Designing a nanobody against a mobile element protein

The site on this mobile element protein from Pseudomonadota poses a problem of mixed chemistry. Its loops and helices present charged side chains, glutamine amides, exposed backbone and small nonpolar patches. A binder must cover the nonpolar parts while replacing the hydrogen bonds that polar groups give up when water is displaced.

Target sequence: MAETTLFVGIDVAKAKFDVALLTTEGKYHSKAFPNHPVGYRQFVAWLGRYEAREAHLCMEATGAYGRNLARYLSQQQLLVSVVNPAQIHAFGKTELTRAKTDKADARLIARYCRMHRPAAWVSPAEEIVALQALI

Starting nanobody (VHH) sequence: QVQLQESGGGLVQPGGSLRLSCAASGSIESLNGVGWYRQDPGKGRELVALIQKLGTIWYAGSVKGRFTISRDNAKNTVYLEMSSLKPEDTAVYYCNANLNISDDNYLTFWGQGTQVTVSS

Folding the sequences together gives this model.
Amino acid sequence: MAETTLFVGIDVAKAKFDVALLTTEGKYHSKAFPNHPVGYRQFVAWLGRYEAREAHLCMEATGAYGRNLARYLSQQQLLVSVVNPAQIHAFGKTELTRAKTDKADARLIARYCRMHRPAAWVSPAEEIVALQALI
Amino acid sequence: QVQLQESGGGLVQPGGSLRLSCAASGSIESLNGVGWYRQDPGKGRELVALIQKLGTIWYAGSVKGRFTISRDNAKNTVYLEMSSLKPEDTAVYYCNANLNISDDNYLTFWGQGTQVTVSS
Repeated sequence: MAETTLFVGIDVAKAKFDVALLTTEGKYHSKAFPNHPVGYRQFVAWLGRYEAREAHLCMEATGAYGRNLARYLSQQQLLVSVVNPAQIHAFGKTELTRAKTDKADARLIARYCRMHRPAAWVSPAEEIVALQALI
Repeated sequence: QVQLQESGGGLVQPGGSLRLSCAASGSIESLNGVGWYRQDPGKGRELVALIQKLGTIWYAGSVKGRFTISRDNAKNTVYLEMSSLKPEDTAVYYCNANLNISDDNYLTFWGQGTQVTVSS
């Protein structure tokens, strides 16, 4: 069985996104990247350093700020979930091991992903690239 | 040019089996990752299975235990073996592949789709 045992939480903001890689030992590796294409490439390279390129990646639905990142990751055939913030907040309130907060962080999102293994995100189908037909 | 060709769809009774294929051809160096999606009439596409470059596999909960994804890198082909089919599996099935065209130039392609109908 080739299911992943690695989970990454992604906390997306306007100018940056913070990530937390949750290892099988329960430890975290954290880093922040600029929220634009250079940062997307840096993030994927960073995942490679931890042999985590095929981890389950998870972020909150934060409007426009996360959409380009989610699309980029999905196009790389990485497993990406985009989850309703209310579900992340509810999970945080019910966790037995830490105080609740009003604001999710990347570690909380990673734990949510491990516990719930949410459905994969599918980019809204922009039509198939008609650019190939415009020769 | 590069093409993805799906095949193997058809009409089958509940409980039956089908094997879908997605073959990449043309000027490509390798398959990176491949997902099988399905689209119900009137709904958006759902990812049902993913096989990634290093062999990591993911299945949607609705198909886990019934569908098996695999790849044959020598043939640049990915398969979806579907068993214990149910009427709710009726959909057009698409493969979406990330392909290394040359020198780590990765592009994503969709196949044209193959109809799977599960009905008595």

Residues are numbered sequentially along each chain, not by an antibody convention. All structures and binding effects described here are predicted by a model, not measured in a laboratory.

Initially, the binder's CDR2 lies along the target's N-terminus and Glu54, CDR3 meets target Gln75 and Gln77, and the framework covers target Ala120 and Val122. This design is the first running best.

1. N98V/N105T, both in CDR3, ranks higher than the starting design. Binder Asn98 hydrogen-bonds to the backbone of target Gln75 and rests against Gln77; valine keeps only the latter contact, perhaps at a lower cost in shedding water. Position 105 has no stable contact either way. Elsewhere, binder Asp104 gains a salt bridge to target Arg41 and Asn32 bonds to the target's Gln76 backbone, while Thr108 loses its bond to target Gln75. Both substitutions carry forward.

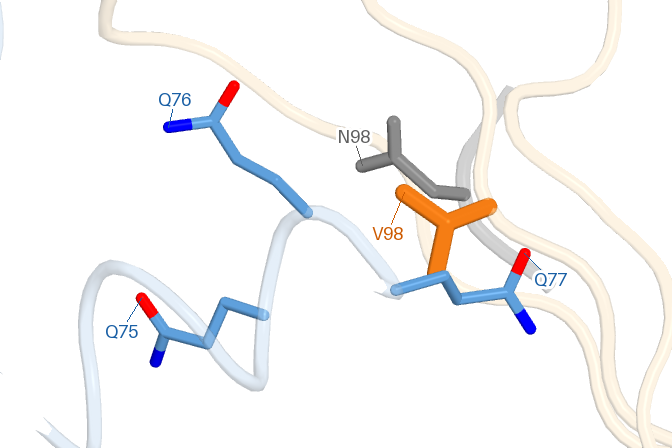
N98V beside target Gln75, Gln76 and Gln77, with the old side chain gray, the new one orange and target residues blue. Dashes in these pictures mark polar contacts in a single prediction; a bond that most other predictions lack is treated as absent in the text.

2. Q52R/W58Y, in CDR2, scores above the running best. Binder Gln52 bonds to the backbone of target Gln77, whereas arginine bonds to that of Glu54, bringing positive charge near an acid. Tyr58 gives up tryptophan's contact with target Ala119 but still covers Leu79 and Ala120, and adds a hydrogen bond to the Ala120 backbone. Either change could explain the gain, and both are kept.

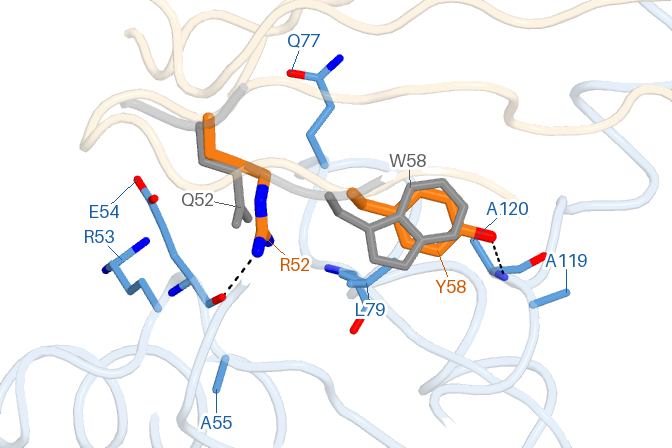
Q52R/W58Y with target Glu54, Gln77, Leu79, Ala119 and Ala120.

3. G35L/L50K/I57V/Y58F ranks far lower, and the model cannot place the binder reliably. In the running best, Gly35 of CDR1 and Leu50 of CDR2 only graze target Gln77, so added bulk or charge there may disturb the nanobody itself. Ile57 pairs with target Ala2 through its backbone, which valine could also do, while Phe58 lacks the hydroxyl available to target Ala120. No single cause can be assigned.

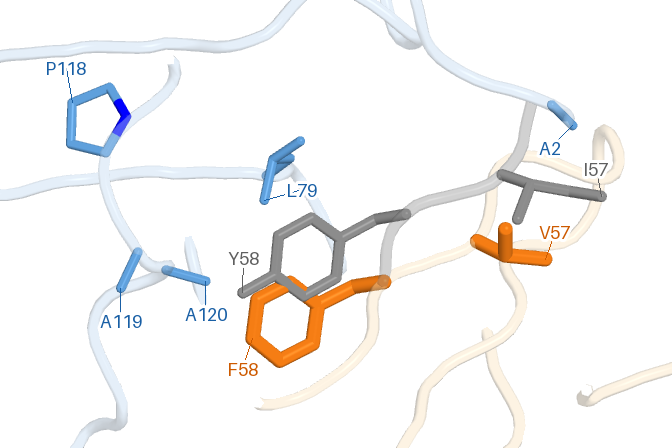
I57V/Y58F near target Ala2, Leu79 and Ala120.

4. R52S/L54R/V98I/D104S is strongly inferior by the score, again without a dependable pose. The two serines remove binder Arg52's long side chain from target Glu54 and Asp104's charge from target Arg41, both plausible losses. Binder Leu54, against target Glu54, and Val98, against target Gln76 and Gln77, are enlarged at the same time, with effects that cannot be separated.

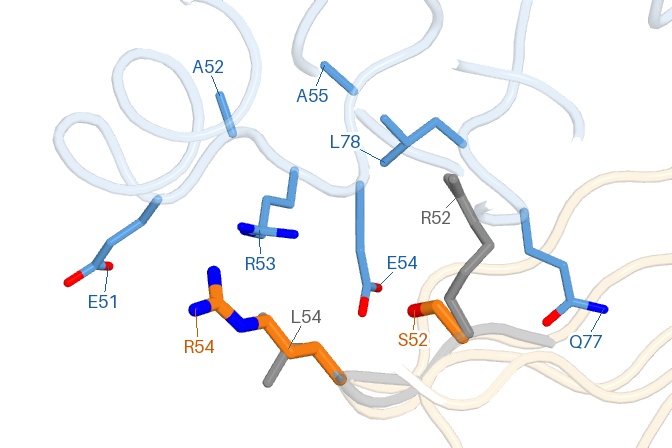
R52S/L54R laid onto the earlier pose, near target Glu51, Glu54 and Gln77.

5. V34K/R52K/G55R/V98M scores far below the running best, and the binder docks differently. Lys52 leaves target Glu54 for Thr94 and Leu96, and Met98 leaves the glutamines for target Leu96 and Met115. Binder Lys34 and Arg55 replace residues at the fringe of the interface and find no lasting partner. Extra positive charge evidently does not suffice to hold the binder at a site containing acids.

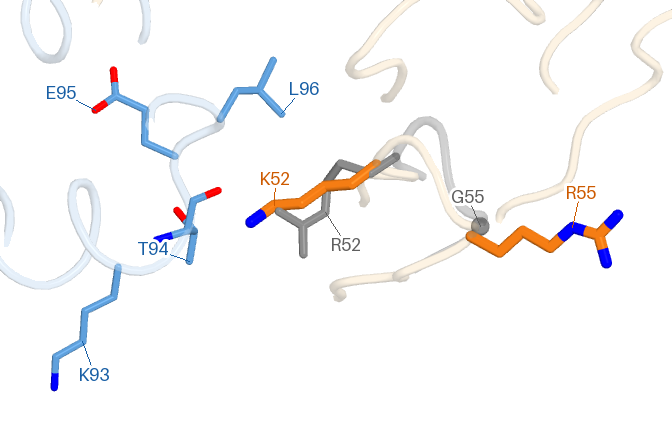
R52K/G55R with target Lys93, Thr94, Glu95 and Leu96, the old binder laid onto the new pose.

6. L50F/Y58F/N96Y/V98L is computed to be highly unfavorable, with no trustworthy placement. Binder positions 50, 96 and 98 all lie near target Gln77, and enlarging them together may crowd it. The design also removes the Asn96 amide that hydrogen-bonds to this glutamine, along with the Tyr58 hydroxyl.

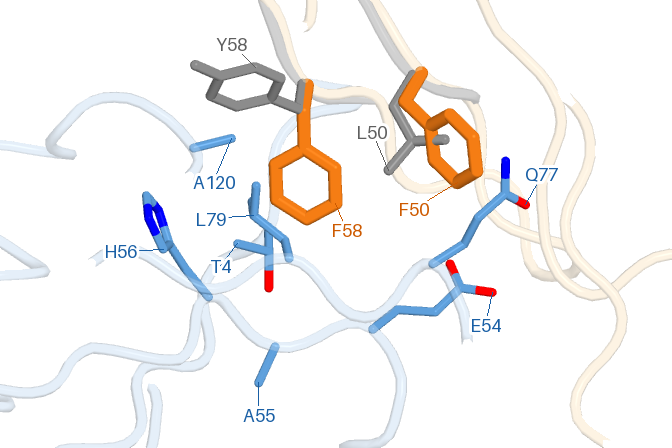
L50F/Y58F laid onto the earlier pose, near target Gln77, Leu79 and Ala120.

7. L54R/N100T/Y106F/T108S is superior by the score. Binder Arg54 keeps leucine's packing and backbone bond with target Glu54 and adds a salt bridge to target Glu51. In CDR3, Phe106 loses tyrosine's hydrogen bond to target Gln75 but now lies against Tyr72 as well as Gln75 and Gln76, a helical surface suited to a flat ring. Binder Asp103 also gains contacts with target Arg41 and Tyr72, while Thr100 and Ser108 make no consistent ones. Credit cannot be divided, and all four carry forward. L54R also appears in design 4, so a group's result need not reflect each member.

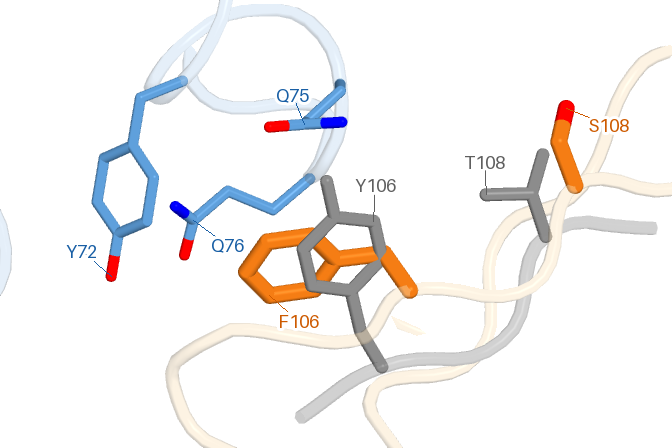
Y106F/T108S with target Tyr72, Gln75 and Gln76.

8. With I51E/F106V, the design ranks much lower than the new running best. Binder Ile51 in CDR2 rests on target Met1, a nonpolar contact that glutamate abandons. Val106 no longer reaches target Tyr72 and only brushes Gln75 and Gln76. Lost packing at these two separate places probably accounts for the drop.

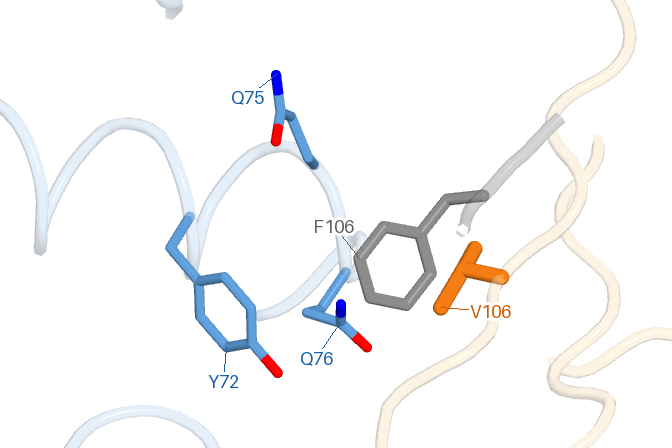
F106V beside target Tyr72, Gln75 and Gln76.

9. N32Q/D104L scores below the running best. In CDR1, glutamine is one carbon longer than Asn32 and loses its hydrogen bond to the target's Gln76 backbone. Binder Leu104 still touches target Arg41 but cannot form a salt bridge, and neighboring Asp103 and Phe106 lose their contacts with target Tyr72. Similar chemistry or similar size alone does not seem to preserve these polar pairings.

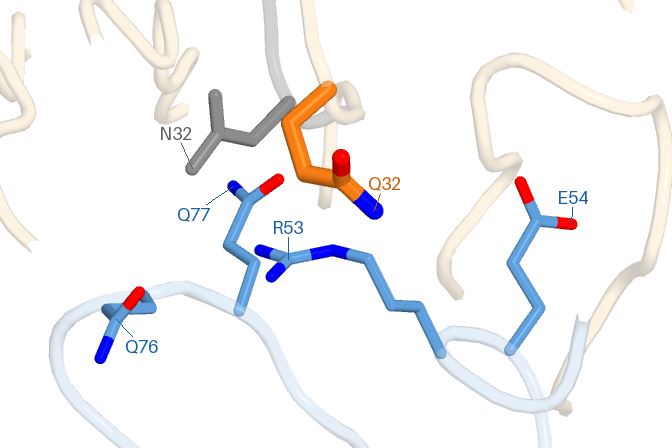
N32Q near target Arg53, Glu54, Gln76 and Gln77.

10. R52G/F106W is computed to be very unfavorable. Binder Trp106 retains all three of phenylalanine's target partners and adds a bond to the Gln75 backbone. Gly52, however, loses arginine's hydrogen bond to target Glu54 and its packing there and on Leu79. The contacts point toward position 52, although tryptophan is not tested alone.

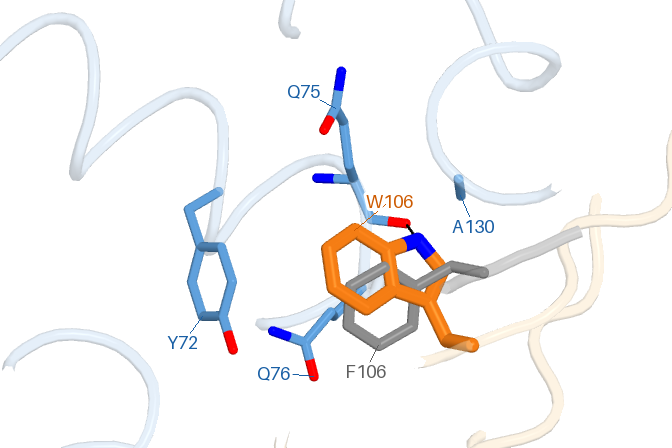
F106W with target Tyr72, Gln75, Gln76 and Ala130.

11. G35R/G55L ranks far below the running best and yields no convincing pose. The binder's glycines make only glancing contacts, Gly35 with target Gln77 and Gly55 with target Met1, Ala2 and Glu54, so lost contacts explain little. Glycine fits tight spaces and unusual backbone angles, and large replacements may clash or distort the loops.

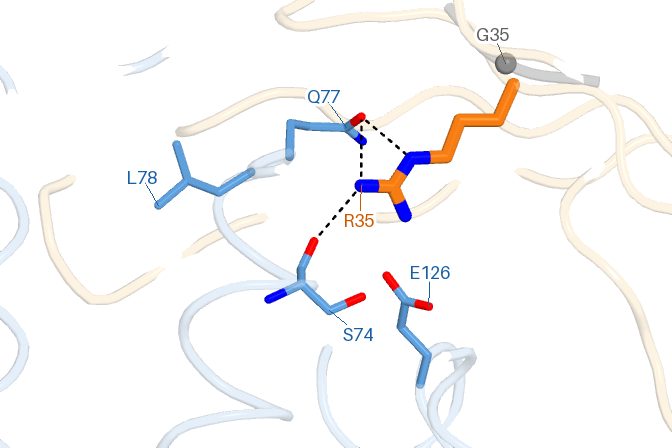
G35R near target Ser74, Gln77, Leu78 and Glu126.

12. R52T/T56I, in CDR2, is markedly inferior by the score. Binder Thr52 can hydrogen-bond to target Glu54 but does not reach Leu79. Ile56 preserves threonine's packing on target Thr4 and Glu54 yet loses both hydrogen bonds to Glu54. Binder Lys53 also loses its backbone bond to that residue, and Ile51 leaves target Met1, suggesting that the whole loop is less well seated.

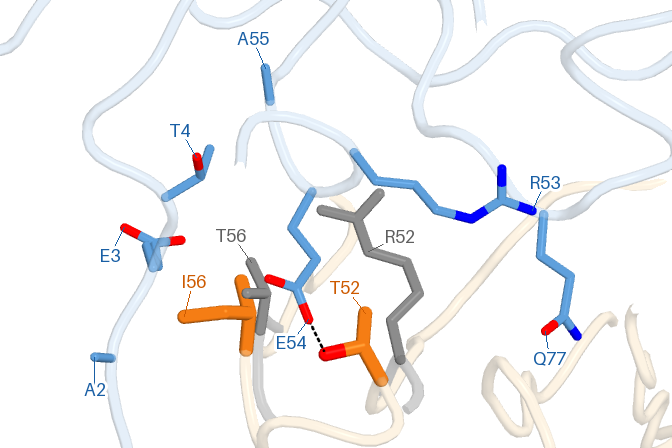
R52T/T56I with target Ala2, Thr4, Glu54 and Gln77.

13. L50T/R54H scores well below the running best, leaving the binding pose uncertain. Histidine is shorter than binder Arg54 and mostly neutral, so it is unlikely to keep the salt bridge to target Glu51. Yet leucine serves here in earlier running bests without that bridge. Replacing binder Leu50, despite its minimal contact with target Gln77, may therefore matter too.

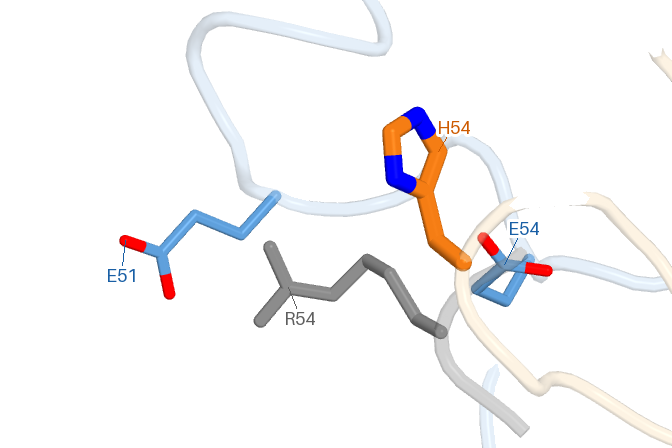
R54H beside target Glu51 and Glu54.

14. For G33S/Y58D, the computed effect is severely unfavorable, and no reliable complex emerges. Binder Gly33 in CDR1 hydrogen-bonds through its backbone to target Gln77, a close approach that even serine might hinder. Asp58 would put a short, charged group where an aromatic ring covers target Leu79 and Ala120, a poor match for nonpolar surface.

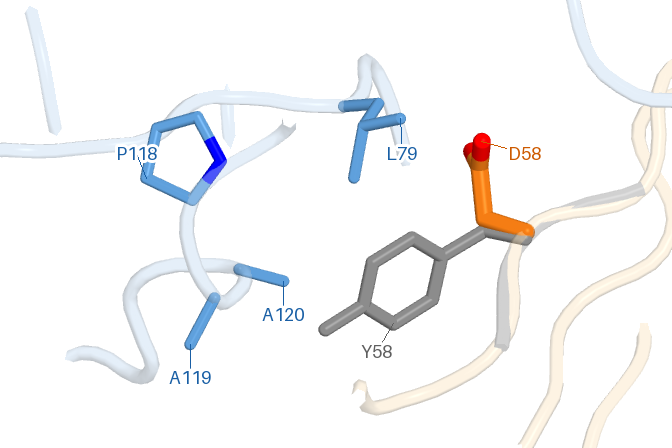
Y58D laid onto the earlier pose, near target Leu79, Pro118, Ala119 and Ala120.

15. R52S/T56I/D103V/F106Y ranks much lower. Binder Ser52 and Ile56 repeat the pattern of design 12, with a thinner hydrogen-bond network around target Glu54, even though binder Arg54 gains a salt bridge to it. Val103 still touches target Arg41 but loses the backbone bond to Tyr72. Tyr106 regains its bond to target Gln75 while losing contact with Tyr72. Both CDRs thus give up interactions, and either could contribute.

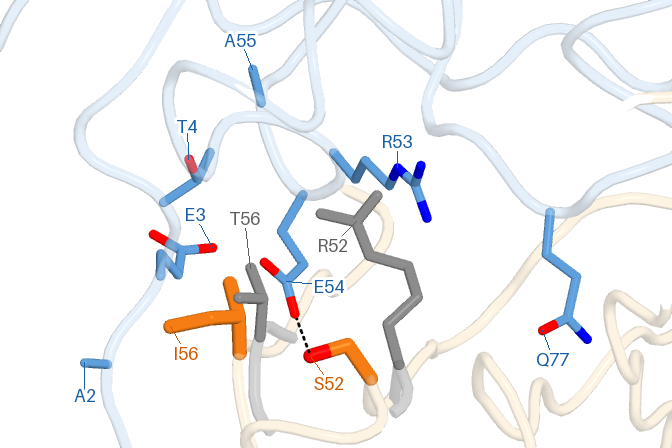
R52S/T56I with target Ala2, Thr4, Glu54 and Gln77.

Design 7 is the best overall. It carries Q52R/L54R/W58Y/N98V/N100T/N105T/Y106F/T108S, ranks far higher than the start and has a confidently predicted interface.

Final sequence: QVQLQESGGGLVQPGGSLRLSCAASGSIESLNGVGWYRQDPGKGRELVALIRKRGTIYYAGSVKGRFTISRDNAKNTVYLEMSSLKPEDTAVYYCNAVLTISDDTFLSFWGQGTQVTVSS

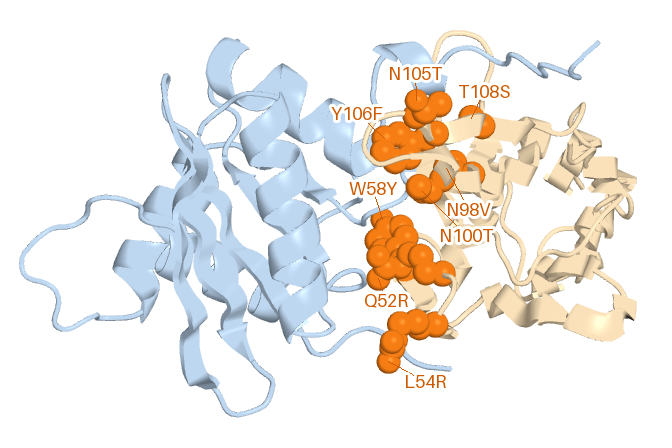
The final complex, with the target pale blue, the binder pale orange and side chains that differ from the start as orange spheres.

Because substitutions come in groups, preferences at single positions remain inferences. In CDR2, the predictions favor Arg52 and a hydroxyl-bearing Thr56 around target Glu54, with Arg54 reaching target Glu51. They favor nonpolar Ile51 on target Met1, backbone pairing between Ile57 and target Ala2, and Tyr58 over target Leu79 and Ala120.

Around target Gln76 and Gln77, they favor compact binder residues: amides at 32 and 96, glycine at 33 and valine at 98. The target's Arg41 and Tyr72 are best matched in these models by the binder's Asp103, Asp104 and an aromatic ring at 106, preferably phenylalanine. Framework Tyr37, Arg45, Leu47 and Trp110 supply further packing and Lys64 pairs with target Glu3, though none is varied.

The predictions disfavor designs that enlarge binder glycines 33, 35 or 55, replace Leu50 or Arg52, put an acid at 51 or 58, or trade the polar side chains at 56 and 104 for hydrocarbon.